The target is the HTH merR-type domain of the transcriptional regulator GlnR from Bacillus anthracis.

Target sequence: LFPIGIVMDLTQLSARQIRYYEEHNLVSPTRTKGNRRLFSFNDVDKLLEIKDLLDQGLNMAGIKQVLLM

Starting nanobody, numbered sequentially along the chain: QVQLQESGGGLVQPGGSLRLSCAASGFTFSDYDMSWVRQAPGEGREWVSDITKLGGTEFYADSVKGRFTIARDNVKNTLYLLMDSLKSDDTAVYYCARMRDDDDGDDDDDYDHWGQGTQVTVSS

Folding the sequences together gives this model.
């Protein structure tokens, strides 16, 4: 499991972007007792896919469409 | 002590351009993602743009994409917002904000430090 700081380095996403994708249910990290986010490999893979779609120029609506397919 | 000081705001006509600067001190600037956030009169704060700590990735609200450019200089500890093709809807106080690199919350506060803001007024 990965803390958010490591996920930011791996994905090149900002913390705000990562929290935004969680809010929209595109990733579902677990939480520690201190309410810190822990991301699985699957969560990181989803975020990497989101980053790739952002690099292609998609907005949130487009990203949701692609990931729901 | 963390300090963020915005400058470069002013009065500009529609279609005009401005460059905002944010001088950062009291922390290791290159360790933090940064944002510009704006607040129009009588409205809530609206996210404008993010830039990652090493400057590799930039994010923009749809309302400003294609017109605004965020940049950072980690040697000068300065965040920038280059604003082109300004519209009256861009009138707001613009804040430089340091993003929380945090694990301690599901709070709706994405930021742990804010500057004092710089006024941008777009009017004919």
């Amino acid at each position: 499991l990965f803390p958010i700081g490591i996920v930011m380095d791996l994905t090149q996403l900002s913390a705000r972007q990562i929290r935004y994708y969680e809010e929209h249910n595109l990733v579902s990290p677990t939480r520690t007792k201190g309410n810190r986010r822990l991301f699985s490999f699957n969560d990181v893979d989803k975020l990497l896919e989101i980053k790739d779609l952002l690099d292609q120029g998609l907005n949130m609506a487009g990203i949701k469409q692609v990931l729901l397919m | 002590q963390v300090q963020l000081q915005e400058s470069g705001g002013g009065l500009v006509q529609p279609g005009g351009s401005l460059r905002l600067s944010c001088a950062a001190s009291g922390f290791t600037f290159s360790d933090y993602d940064m944002s510009w956030v704006r607040q129009a009169p009588g409205e809530g704060r609206e996210w404008v743009s993010d830039i990652t700590k090493l400057g590799g990735t930039e994010f923009y609200a749809d309302s400003v994409k294609g017109r605004f450019t965020i940049a950072r200089d980690n040697v000068k500890n300065t965040l920038y917002l280059l604003m082109d093709s300004l519209k009256s809807d861009d009138t707001a106080v613009y804040y430089c904000a340091r993003m929380r690199d945090d694990d301690d919350g599901d709070d709706d506060d994405d930021y742990d430090h804010w500057g004092q803001g710089t006024q941008v007024t777009v009017s004919s």

All structures and binding outcomes here are computed predictions, not experimental measurements.

Problem: Could D101P and G105E, both in CDR3, cost the binder some of its grip on the target?

Solution: No, the predicted grip stays about as before, and neither substitution is kept. E105 gains a backbone hydrogen bond to target N35, while position 101 only grazes the target with either residue.

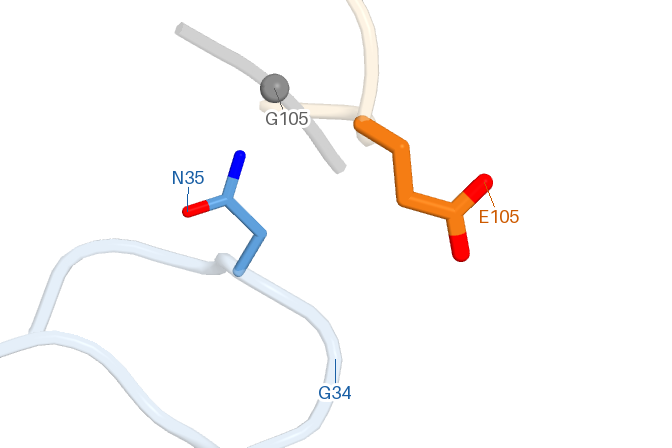
G105E is shown near target G34 and N35, with the old residue gray, the new one orange and the target's residues blue. Dashes in these pictures mark polar contacts in a single prediction; only those that persist from model to model count as bonds in the text.

Problem: Rank the CDR3 pair R100S and D110W against the working design: which binds more strongly?

Solution: The working design, by a wide predicted margin. Its D110 packs against target R16 and forms a salt bridge with target R19, which the backbone of binder R100 also hydrogen-bonds. The variant cannot be placed reliably. Losing an acid between two arginines is a plausible cause, though neither substitution is tested alone.

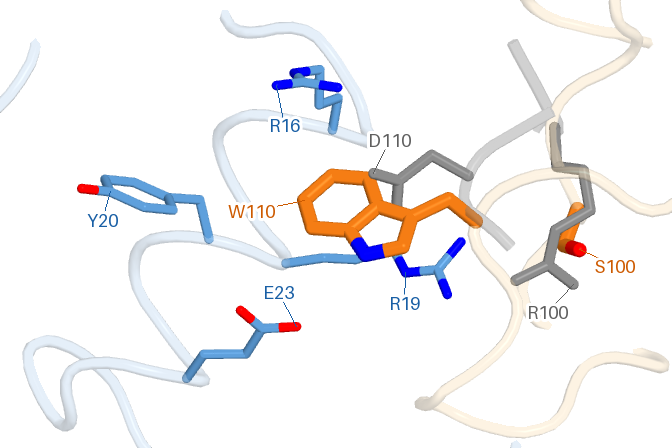
D110W and R100S are shown with target R16, R19, Y20 and E23.

Problem: Is binding preserved with M99Q, D102P and G105D in CDR3?

Solution: Preserved and improved in the prediction, so this becomes the working design. Where glycine offered little, D105 forms a salt bridge and a hydrogen bond with target R37. P102 rests on target M8, and Q99 keeps only methionine's contact with target R16. The new charge pair may contribute, but the three substitutions share the credit.

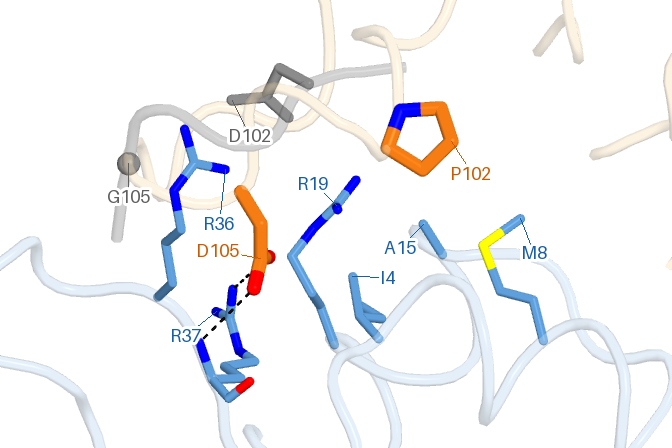
G105D and D102P are shown with target I4, M8 and R37, the old binder overlaid on the new pose.

Problem: Could L54R in CDR2 and Y111F in CDR3 loosen the grip?

Solution: No, the modelled grip is much the same, and the working design stands. Binder position 54 makes no lasting contact either way. Both rings at 111 lie against target R16, suggesting that the hydroxyl is dispensable.

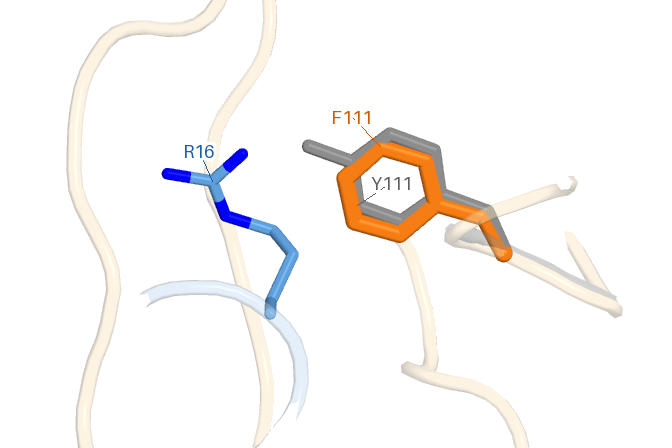
Y111F is shown beside target R16.

Problem: Which binds more strongly, the working design or a variant with T57N in CDR2 and D101P in CDR3?

Solution: Neither; they are predicted to be about equivalent, so the pair is dropped. N57 hydrogen-bonds to target K51 and the backbone of target Q12, which threonine only brushed. Position 101 stays unengaged. Binder D105 loses some contacts, perhaps offsetting the gain.

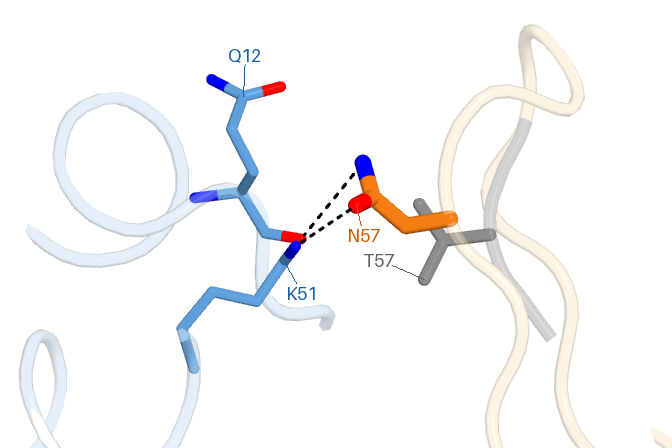
T57N is shown with target Q12 and K51.

Problem: Does binding survive S35E in CDR1 and Y111D in CDR3?

Solution: Yes, predicted binding is essentially preserved, and the working design stays. E35 gains a salt bridge to target R16, but binder D50 loses its own, and position 111 no longer packs there. The arginine seems simply to trade partners.

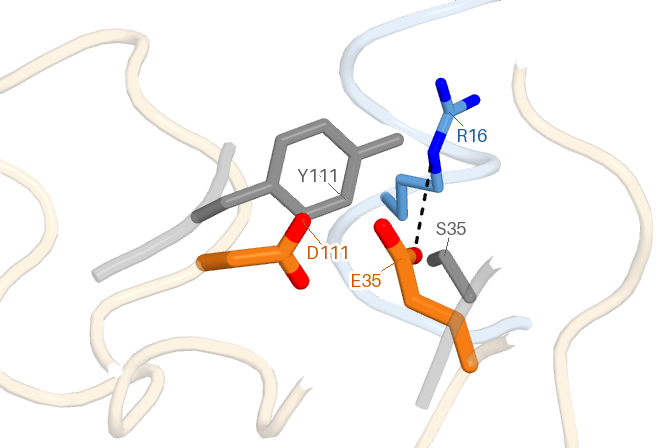
S35E and Y111D are shown around target R16.

Problem: Could D50W in CDR2, with D105Y and D106Y in CDR3, cost the binder some grip?

Solution: Yes, the predicted grip loosens sharply, and the design is discarded. The three aspartates supplied salt bridges to target R16 and R37 and a backbone hydrogen bond to target N35. Bulky, neutral rings cannot replace those charge pairs, which may be why no dependable binding arrangement emerges.

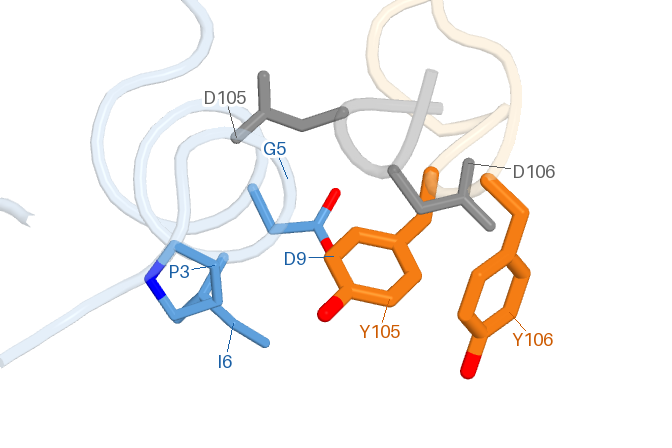
D105Y and D106Y are shown with target P3, G5, I6 and D9, the old binder overlaid on the new pose.

Problem: Rank the CDR3 substitutions Q99G, P102E and Y111F against the working design: which holds tighter?

Solution: The working design is predicted to hold tighter and remains. Glycine at 99 gives up the packing against target R16, while F111 maintains its own. E102 touches target G5 and M8 and adds a backbone hydrogen bond to target R36. Extra contacts need not mean a better design.

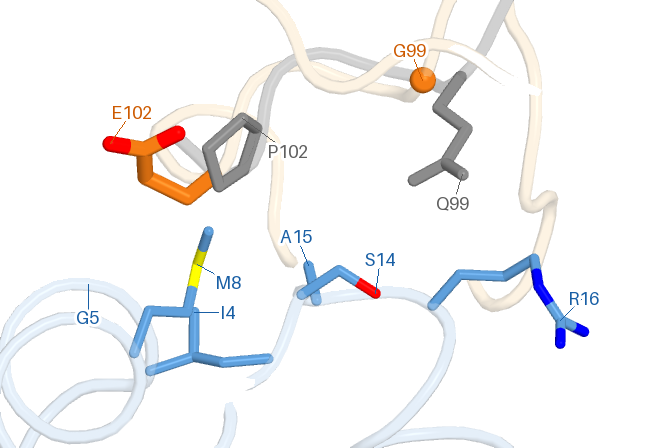
P102E and Q99G are shown with target G5, M8 and R16.

Problem: Is binding preserved with L54S and T57N in CDR2?

Solution: Preserved and slightly improved in the model, so both are carried forward. N57 again hydrogen-bonds to target K51 and the target Q12 backbone, while S54, like leucine, has no stable contact. T57N brought no net gain alongside D101P, so its share of the credit is uncertain.

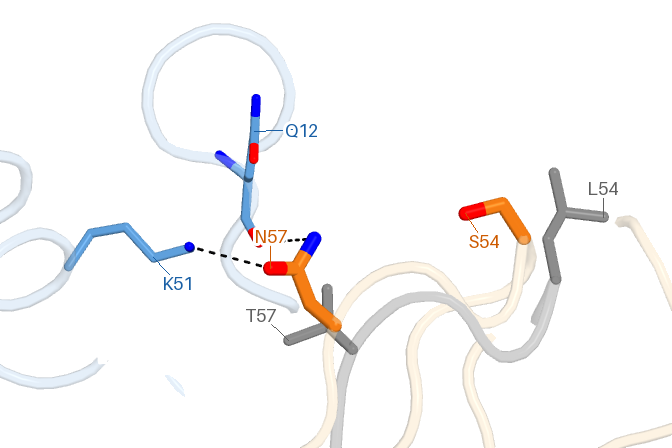
T57N and L54S are shown with target Q12 and K51.

Problem: Could D105Q and Y111F in CDR3 weaken the grip?

Solution: Yes, the computed grip loosens, and neither is kept. Neutral Q105 lies against target G34, abandoning aspartate's contacts with target I4 and R37. F111 still meets target R16 and seemed harmless alongside L54R, making the lost salt bridge the likelier cause.

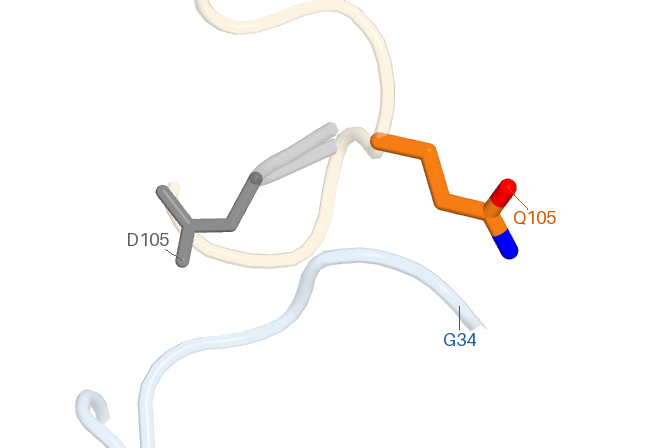
D105Q is shown near target G34, the old binder overlaid on the new pose.

Problem: Set N57A in CDR2 and P102F in CDR3 against the working design: which binds more strongly?

Solution: The variant is predicted to be stronger and becomes the working design. F102 covers target G5 as well as M8, while A57 surrenders both of asparagine's hydrogen bonds. A flat, nonpolar ring plausibly suits a surface of glycine and methionine, though its effect is not isolated.

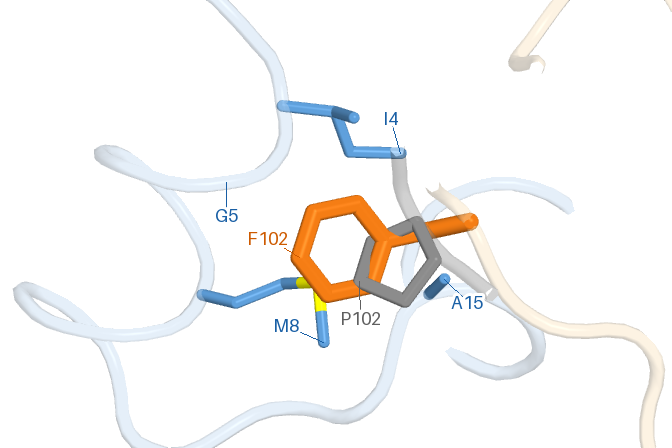
P102F is shown with target I4, G5, M8 and A15.

Problem: Is binding preserved with F59Y in CDR2 and Q99W in CDR3?

Solution: No, predicted binding is greatly reduced, and the pair is dropped. F59 sat against target L13, Q17 and L54, and Q99 against target R16. A hydroxyl may disturb the first, largely nonpolar patch, or tryptophan may crowd the arginine. The modelled complex is too uncertain to tell.

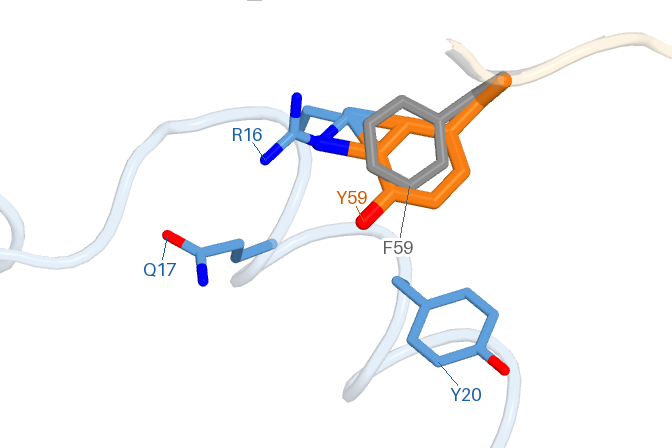
F59Y is shown with target R16, Q17 and Y20, the old binder overlaid on the new pose.

Problem: Could D50A and F59Y in CDR2, with Y111Q in CDR3, cost some grip?

Solution: Yes, the expected grip is far looser, with no trustworthy placement, and the working design stands. Alanine cannot make D50's salt bridge to target R16 or its hydrogen bond to target Q17, and Y111Q removes a ring from that same arginine. F59Y is again a suspect, but never appears alone.

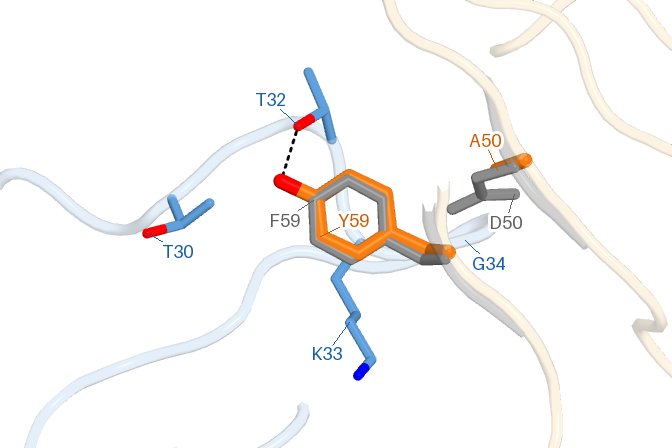
F59Y and D50A are shown with target T30, T32, K33 and G34, the old binder overlaid on the new pose.

Problem: Rank Q99T and F102W in CDR3 against the working design: which binds more strongly?

Solution: The working design is predicted to be far stronger and is retained. W102 reaches target I4 as well as G5 and M8, but the shorter T99 scarcely meets target R16. The binder's framework residues W47 and D62 also lose contacts, suggesting that the pair shifts how the nanobody sits.

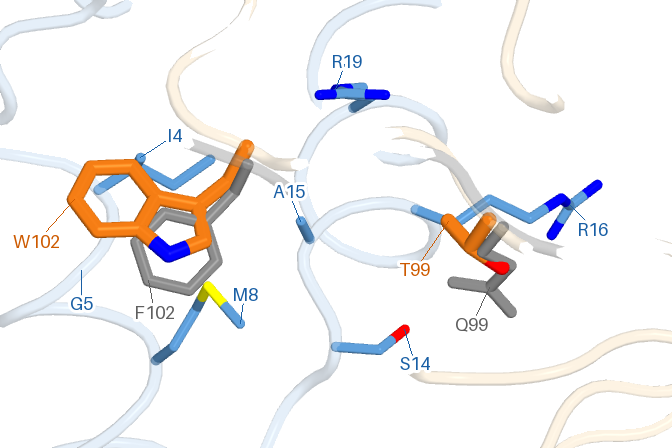
F102W and Q99T are shown with target I4, G5, M8 and R16.

The best design overall carries L54S, T57A, M99Q, D102F and G105D relative to the start. It is predicted to bind far better than the starting nanobody, with moderate confidence in its interface.

Final sequence: QVQLQESGGGLVQPGGSLRLSCAASGFTFSDYDMSWVRQAPGEGREWVSDITKSGGAEFYADSVKGRFTIARDNVKNTLYLLMDSLKSDDTAVYYCARQRDFDDDDDDDDYDHWGQGTQVTVSS

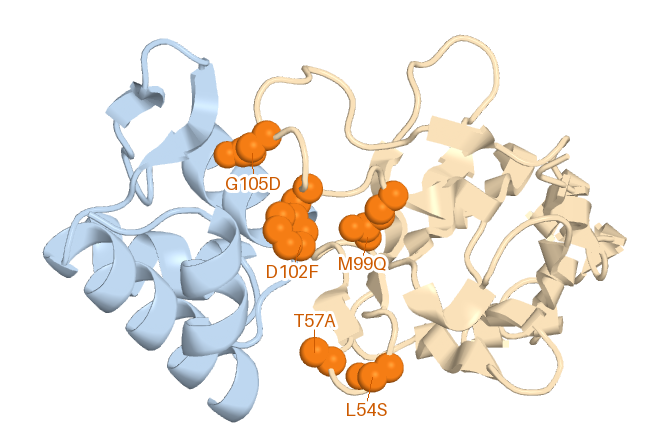
The whole final complex is shown with the target pale blue, the binder pale orange and the side chains that differ from the start as orange spheres.

The predictions favor well-placed acids facing this target's arginines: binder D50 at R16, D110 at R16 and R19, and D105 at R37. Binder W47, Q99 and Y111 pack around target R16, and phenylalanine appears tolerable at 111. They also favor phenylalanine on two largely nonpolar patches, with binder F59 on target L13 and L54, and binder F102 on target G5 and M8. The binder's framework adds polar contacts from D62 and K65 to the target backbone at L58, M60 and A61.

Designs that remove those key acids, replace Q99 with a smaller or much bulkier residue, or enlarge F59 or F102 fare worse in the predictions. Because these substitutions come in combinations, each is best treated as a risk to avoid rather than a proven cause.